# Reading an antibody interface with the ribonuclease VapC

The starting design is an antibody Fv set against the bacterial ribonuclease VapC.

Target: MSFVLDTDHCVAVLRGRLDVNRFVEPGAMLYITAITVSELIYGAHKSDRPEVHMAAIDELLAAVVVLPFDTSAARQTGQLKDGLRRAGLLPGEADLQIAGIVLSYGHTLVTHNRRHFERVPGLELVDWL

Starting design: VH: QVQLQQSRAELARPGASVKMSCKASGYIFEDFEIQWVKQRPGQALEWIGYIIPEDGETKNNQKFKDKATLTADKSSSTAYMQLSSLTSDDSAVYYCARKFLNTAYWGQGTTLTVSS VL: DIVLTQSPAILSVTPGDSVSLSCRASQSVEYSLHWYQQRSHESPRLLITYAKVLASGIPSRFSGNGSGTDFTLNINSVETEDFGMYFCQQDDALPYTFGGGTKLEIK

Co-folded model of the target and the binder:
């Protein structure tokens, strides 16, 4: 079972509030999406000490594998977007793209934001916070 | 780049107190435990305790409960350890450390010599 | 307190040899066992975290195995910079504790 950390979990790790090693077998590969990387970098640039926060992000990136928003993820995102729009459940674009990436790999999304993702068909969710 | 810079070597007499420092840089100081470790010459490492600088919460090894006092100053990103009622058994190198994910960062150590 | 017993106390080898160092815990620490290297007059250096995860910047000739009470650090093809002290450490239960160490020395 492979896990993709949502932005909220990455923030918890970066703030010393979450030890991911307690939830997985040692040596298990942890993933994040390129969308989450973008969100973390934005948060760092917006902060009062961008260089310190960017250094913390670099420490995280050295320990995880970043999943790209590729053509497979884009196809998933497009299909998902239409279905959720028709149901009146369309989340923000970043959440939609994260869901598309995770679905394209068949991984489990780790998020505290169940409301944003619980309506996504076929998306496995877990919350470690 | 994460760095822990410790204060210079100390020479003290029995019964005195000393306060040593560990200045952190390169990460969000207040959010992470700073651990303190003792090593007597030729001996194994001993865990003293940790402090979380955000709220000052500490966990101490019972062996050091009345010996070592851990504090932190968020504004200067500096952790402190005060050792009281010094004896020759307190002569050691003292380290501060921070572990994050698959990395650990250690200060260079502060040598304390207690002699009469 | 959880006692970590390391063996052997001293291990004399020739560069190029492969070695195994043992750490045994007095009660289960699950995977919360970490290995440190300490060269003379230096601070400890994390090699292996959570029993078998290679620390950042550590060469792949180092590996770890075990869970519960029995743990092993392996060094495949020892290099000259590998001589020094090796400590195991647990952070499963307070107080955190260290093993007594294994000295790896040149034969």
């Amino acid at each position: 079972m492979s896990f993709v950390l949502d932005t909220d979990h990455c923030v918890a790790v970066l703030r010393g509030r979450l030890d991911v090693n307690r939830f997985v077998e040692p040596g298990a590969m942890l993933y994040i999406t390129a969308i989450t990387v973008s969100e973390l970098i934005y948060g760092a640039h917006k902060s009062d000490r961008p260089e310190v926060h960017m250094a913390a992000i670099d420490e995280l990136l050295a320990a995880v594998v970043v999943l790209p928003f590729d053509t497979s993820a884009a196809r998933q995102t497009g299909q998902l977007k239409d279905g959720l729009r028709r149901a009146g459940l369309l989340p923000g674009e970043a959440d939609l793209q994260i869901a598309g990436i995770v679905l394209s790999y068949g991984h489990t999304l780790v998020t505290h934001n169940r409301r944003h993702f619980e309506r996504v068909p076929g998306l496995e969710l877990v919350d470690w916070l | 780049q994460v760095q822990l810079q410790q204060s210079r070597a100390e020479l003290a007499r029995p019964g005195a107190s000393v306060k040593m420092s560990c200045k952190a840089s390169g990460y969000i100081f207040e959010d992470f435990e700073i651990q303190w470790v003792k090593q007597r010459p030729g001996q194994a490492l001993e865990w003293i305790g940790y402090i979380i600088p955000e709220d000052g919460e500490t966990k101490n090894n019972q062996k050091f409960k009345d010996k070592a006092t851990l504090t932190a100053d968020k504004s200067s990103s500096t952790a402190y350890m005060q050792l009281s009622s010094l004896t020759s058994d307190d002569s050691a190198v003292y380290y501060c450390a921070r572990k994050f994910l698959n990395t650990a960062y250690w200060g260079q150590g502060t040598t304390l010599t207690v002699s009469s | 307190d959880i006692v970590l017993t390391q063996s052997p106390a001293i291990l004399s080898v020739t560069p190029g040899d492969s070695v195994s160092l043992s750490c045994r815990a007095s009660q289960s620490v699950e995977y919360s066992l970490h290995w440190y290297q300490q060269r003379s007059h230096e601070s400890p250096r994390l090699l292996i975290t959570y029993a078998k995860v290679l620390a950042s910047g550590i060469p792949s000739r180092f590996s770890g195995n075990g869970s519960g009470t029995d743990f092993t650090l392996n060094i495949n093809s020892v290099e000259t910079e590998d001589f020094g002290m090796y400590f195991c450490q647990q952070d499963d239960a307070l107080p955190y504790t260290f093993g007594g160490g294994t000295k790896l020395e040149i034969k």

Every structure and binding outcome here is a prediction, and nothing was measured. Numbering runs sequentially along each chain, rather than by an antibody scheme.

Heavy-chain CDR-H1 lies against target L14 to R17 and H53. In CDR-H3, F100 and L101 cover a largely hydrophobic patch around target V13, L60 and A63, while R98 forms a salt bridge with target E59. Light-chain CDR-L1 and CDR-L2 gather around target P26. Each candidate is compared with its parent, the best design so far.

## CDR-H1 and the light-chain edge

Problem: What does heavy-chain G26→D/D31→E with light-chain K52→Y do to affinity for the target?

Solution: It lowers predicted affinity. In the parent, heavy-chain G26 grazes target V52 and A55, heavy-chain D31 meets target R15 and R17, and light-chain K52 rests on target P26. The candidate has no reliable modelled placement, so its contacts cannot explain the loss.

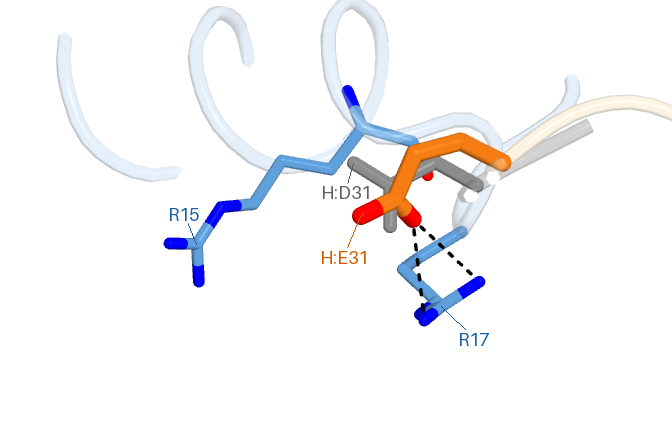
Heavy-chain D31→E near target R15 and R17, with the old side chain gray, the new one orange and target residues blue. Throughout, dashed lines are the polar contacts of just the one model drawn; the discussion ignores those that don't recur across predictions.

Problem: If heavy-chain Y27→R/I28→F were made, would the antibody lose grip?

Solution: Yes, its predicted grip loosens. Y27 originally brushes target V52, and I28 leans on target H53. A new charge or a bulky ring may fit poorly beside this helix, but the candidate's position is too uncertain to tell.

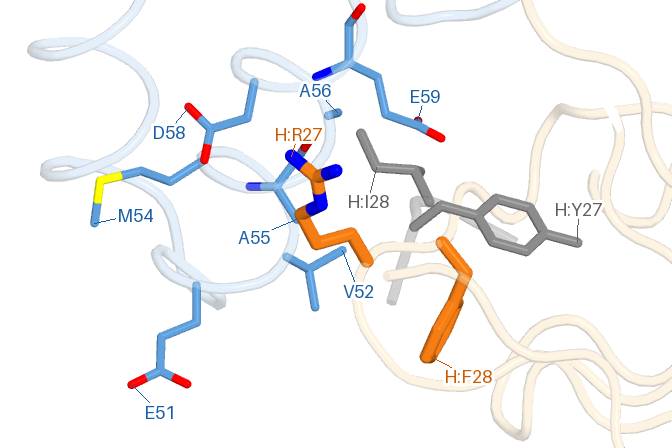
Heavy-chain Y27→R/I28→F, overlaid on the parent's pose, near target V52, A55 and E59.

## Across both chains

Problem: Would heavy-chain N102→Y with light-chain A51→I/V53→T be a step backward?

Solution: No, the prediction is more like standing still. Heavy-chain Y102 turns faint contacts with target N21 and A63 into close ones, with a hydrogen bond to N21. Light-chain I51 reaches target P26, while T53 trades that proline for a hydrogen bond to the target G27 backbone. Light-chain Y50 also leaves P26, so gains and losses may cancel.

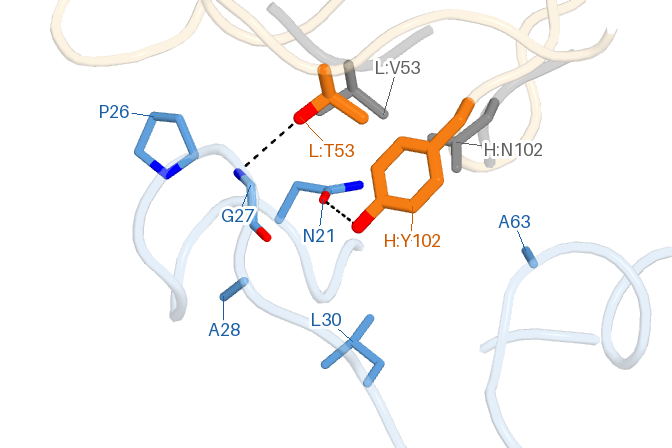
Heavy-chain N102→Y and light-chain V53→T near target N21, P26, G27 and A63.

Problem: How does heavy-chain I28→V/D31→W/N102→Y affect affinity?

Solution: Predicted affinity rises, and this candidate becomes the parent. V28 touches target V52 as well as H53. W31 gives up aspartate's backbone hydrogen bond to target R17 but spreads across target L14, R15 and H53, and Y102 settles against target A63. Light-chain K52 and D92 gain salt bridges to target E25 and R22, respectively. Broader nonpolar coverage plausibly helps, though no single change can take the credit.

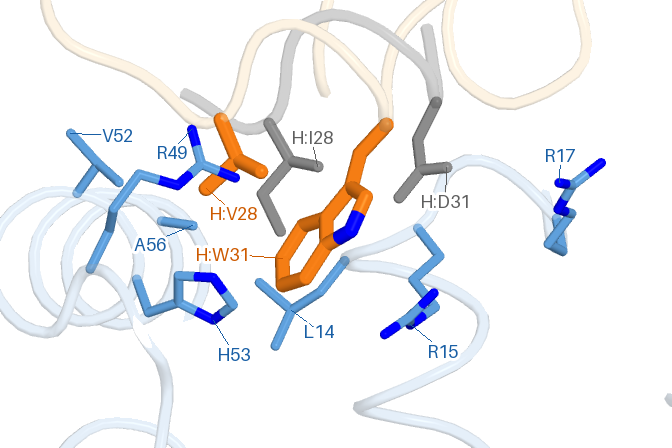
Heavy-chain I28→V/D31→W near target L14, R15, V52 and H53.

## The light chain around target P26

Problem: If light-chain A51→I/V53→T were made on this parent, would its grip slip?

Solution: No, the modelled grip tightens, and both changes carry forward. I51 reaches target P26, which alanine did not, while T53 leaves it and skims target G27. Heavy-chain Y102 gains a hydrogen bond to target N21, although light-chain K52 loses its salt bridge. This pair was part of a neutral candidate earlier, so its value seems to depend on the rest of the design.

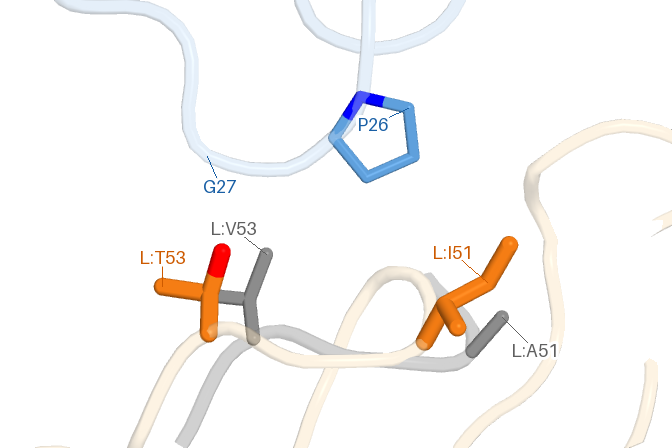
Light-chain A51→I/V53→T near target P26 and G27.

Problem: Is heavy-chain G26→Q with light-chain Y31→F/I51→V a step backward?

Solution: Yes, predicted binding worsens. Without the hydroxyl, light-chain F31 keeps target P26 but loses V24 and E25, and the shorter light-chain V51 hardly reaches P26. Heavy-chain Q26 only grazes target A55. Thinner coverage of the loop may be responsible, but the changes are not separated.

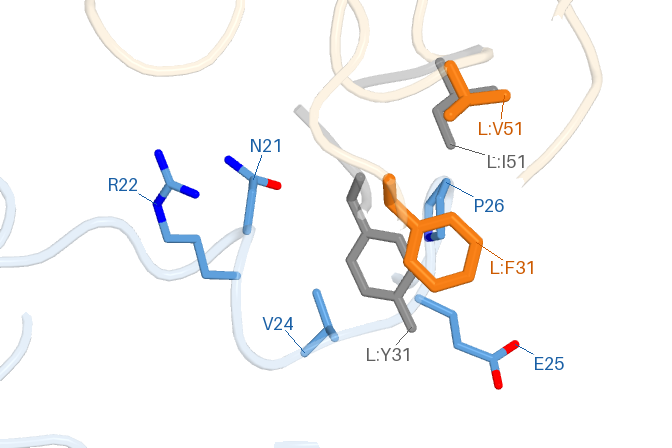
Light-chain Y31→F/I51→V near target V24, E25 and P26.

Problem: What does light-chain Y31→K do to affinity?

Solution: It leaves predicted affinity about unchanged. Tyrosine lies along target V24, E25 and P26. Lysine keeps P26, touches target R22 and hydrogen-bonds to the backbone of R22 and V24, which may compensate for the missing ring. The parent keeps tyrosine.

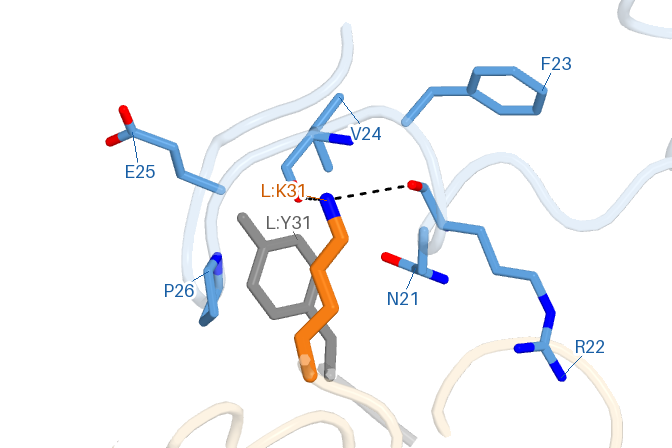
Light-chain Y31→K near target R22, V24 and P26.

Problem: Would a light-chain K52→F variant lose its hold?

Solution: Yes, its hold is expected to loosen. Both side chains contact target P26, but with phenylalanine present, light-chain I51 loses that contact. The ring may displace its neighbor without adding anything useful.

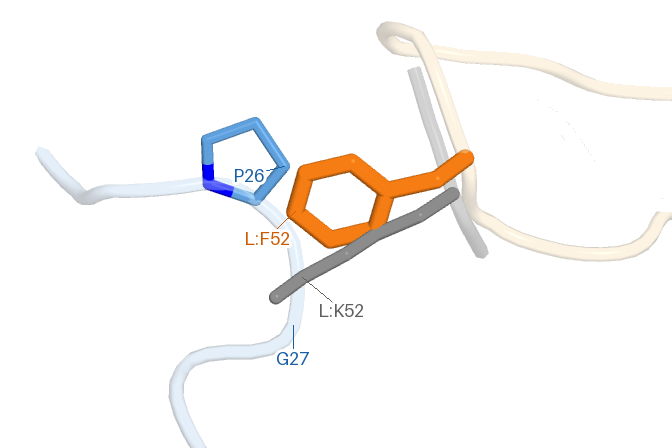
Light-chain K52→F near target P26 and G27.

## The loops facing target L14 to P26

Problem: Would heavy-chain F32→L set the binder back?

Solution: No, it is a large predicted step forward and gives the new parent. Phenylalanine by now only brushes target L14, and leucine lightly touches both L14 and G16. Heavy-chain L101 gains contact with target V13. The smaller side chain may let the neighboring loop settle, but these modest differences do not explain the size of the gain.

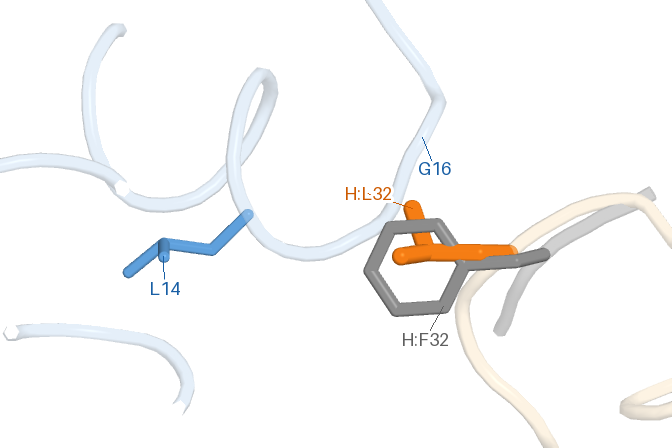
Heavy-chain F32→L near target L14 and G16.

Problem: What happens to affinity with light-chain S32→L?

Solution: Predicted affinity stays about level, and serine remains. Leucine replaces a hydrogen bond to target R22 with nonpolar contact, and light-chain D91 loses its backbone hydrogen bond to the same arginine. Arginine offers both a charged tip and a hydrocarbon stem, so the exchange may be even.

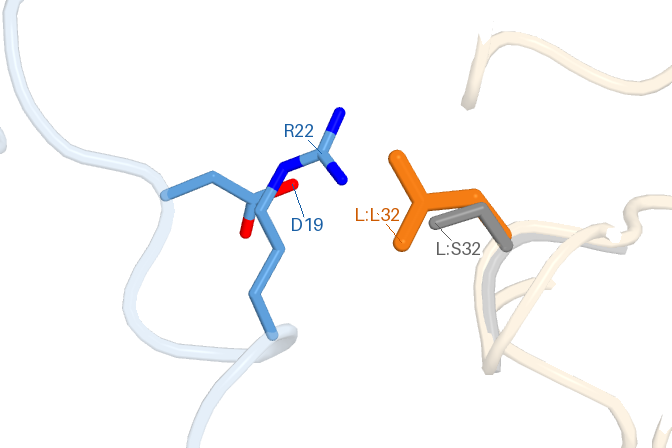
Light-chain S32→L near target D19 and R22.

Problem: If heavy-chain T103→S and light-chain Y31→H were made, would the grip weaken?

Solution: No, the computed grip is much the same, so the parent stands. Heavy-chain position 103 just skims target E59 either way. Light-chain H31 gives up tyrosine's broad contact from target R22 to P26, but keeps P26 and hydrogen-bonds to the backbone of target N21 and V24. As with lysine, polar bonds seem to replace lost surface.

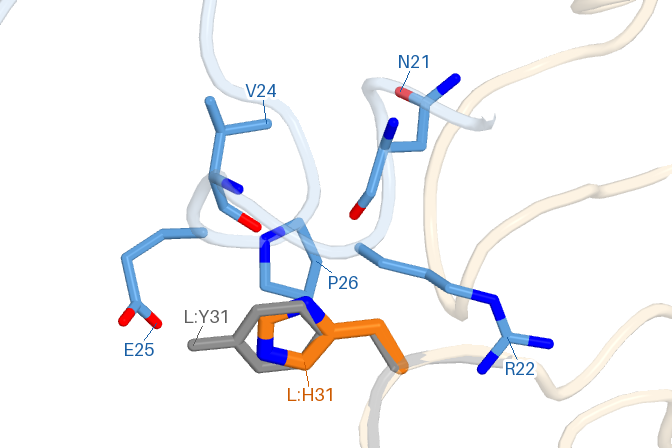
Light-chain Y31→H near target N21, V24 and P26.

## The heavy chain against the helices

Problem: Is heavy-chain L101→A a move backward?

Solution: Yes, modelled binding worsens. Leucine fits against target V13, L60 and A63, whereas alanine only grazes E59 and A63. A methyl group is probably too short to fill this hydrophobic patch.

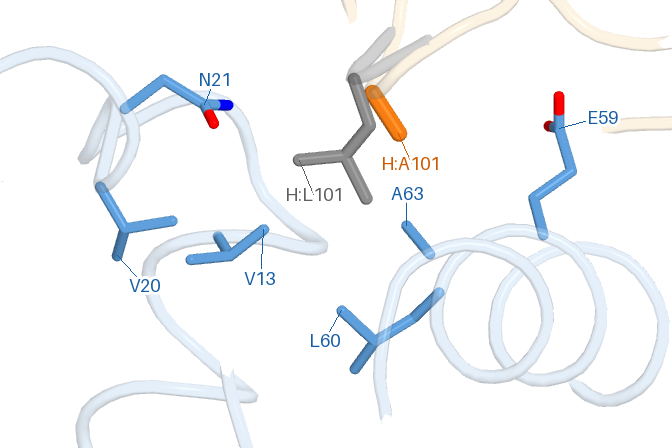
Heavy-chain L101→A near target V13, L60 and A63.

Problem: What does heavy-chain W31→R do to affinity?

Solution: It lowers predicted affinity. Tryptophan covers target L14, R15 and H53. Arginine hydrogen-bonds to H53 but loses L14 and brings a positive charge close to R15. Repulsion and reduced coverage likely outweigh the new bond.

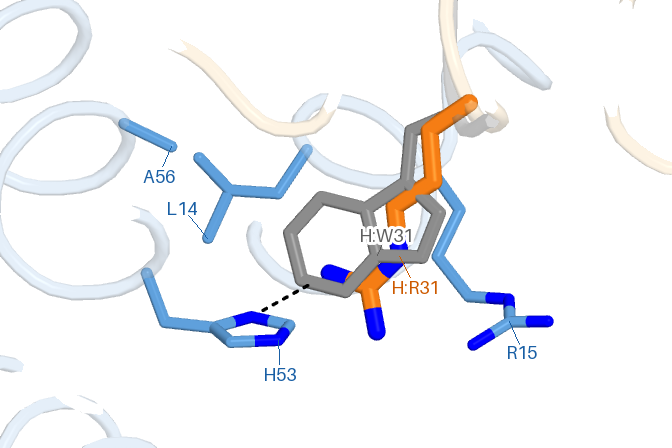
Heavy-chain W31→R near target L14, R15 and H53.

## CDR-L1 and CDR-L2

Problem: Would light-chain Y31→L/Y50→H/T53→Q loosen the grip?

Solution: Yes, the predicted grip loosens greatly. L31 retains target R22 and P26 but loses V24 and E25. H50 keeps the hydrogen bond to target D19 with less surrounding contact, and Q53, like threonine, only skims target G27. Heavy-chain Y102 also loses close contact with target N21. Removing both tyrosines may strip too much coverage, though the individual costs are unknown.

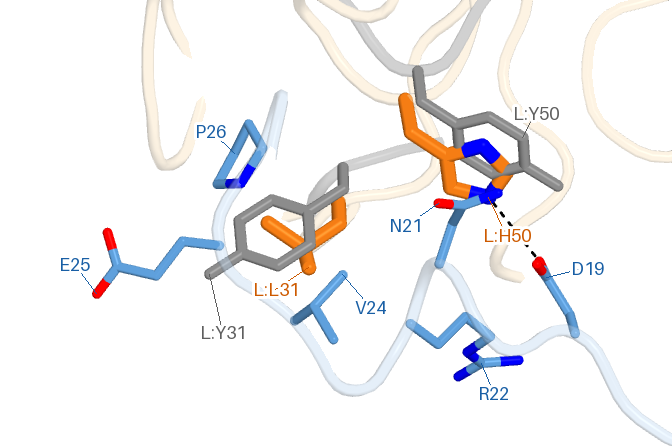
Light-chain Y31→L/Y50→H near target D19, N21, V24 and P26.

## What this target wants

The best design carries heavy-chain I28→V/D31→W/F32→L/N102→Y and light-chain A51→I/V53→T. It is predicted to bind far better than the start, with a confidently modelled interface.

Final design: VH: QVQLQQSRAELARPGASVKMSCKASGYVFEWLEIQWVKQRPGQALEWIGYIIPEDGETKNNQKFKDKATLTADKSSSTAYMQLSSLTSDDSAVYYCARKFLYTAYWGQGTTLTVSS VL: DIVLTQSPAILSVTPGDSVSLSCRASQSVEYSLHWYQQRSHESPRLLITYIKTLASGIPSRFSGNGSGTDFTLNINSVETEDFGMYFCQQDDALPYTFGGGTKLEIK

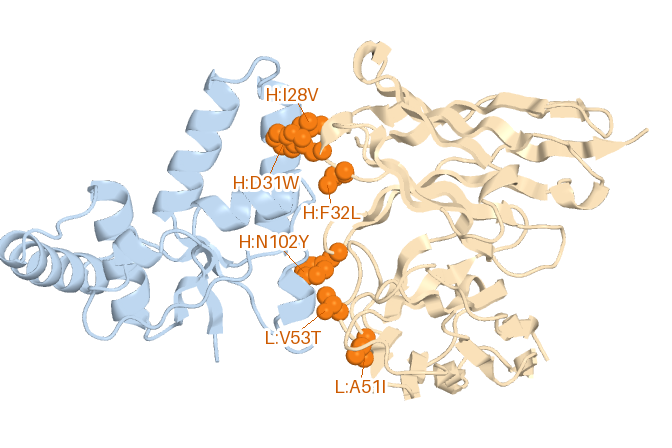
The whole final complex, with the target pale blue, the binder pale orange and side chains that differ from the start as orange spheres.

On the heavy chain, the predictions favor a substantial hydrophobic side chain at 101, beside F100, against target V13, L60 and A63. They favor tryptophan over arginine at 31 and, strongly, leucine over phenylalanine at 32. V28 and Y102 belong to a favorable combination. Salt bridges surround this core: heavy-chain E30 with target R49, E54 with target R15 and R17, and R98 with target E59.

On the light chain, the predictions favor I51 and K52 at target P26, with T53 alongside and Y50 against target D19 and N21. Light-chain position 31 accepts tyrosine, lysine or histidine, all able to hydrogen-bond, while phenylalanine and leucine appear only in weaker combinations. Light-chain S32, D91 and D92 hold target R22, although leucine is tolerated at 32.

The predictions argue against shrinking heavy-chain L101, placing a positive charge beside target R15, putting phenylalanine at light-chain 52, or thinning coverage of the target's D19 to P26 stretch.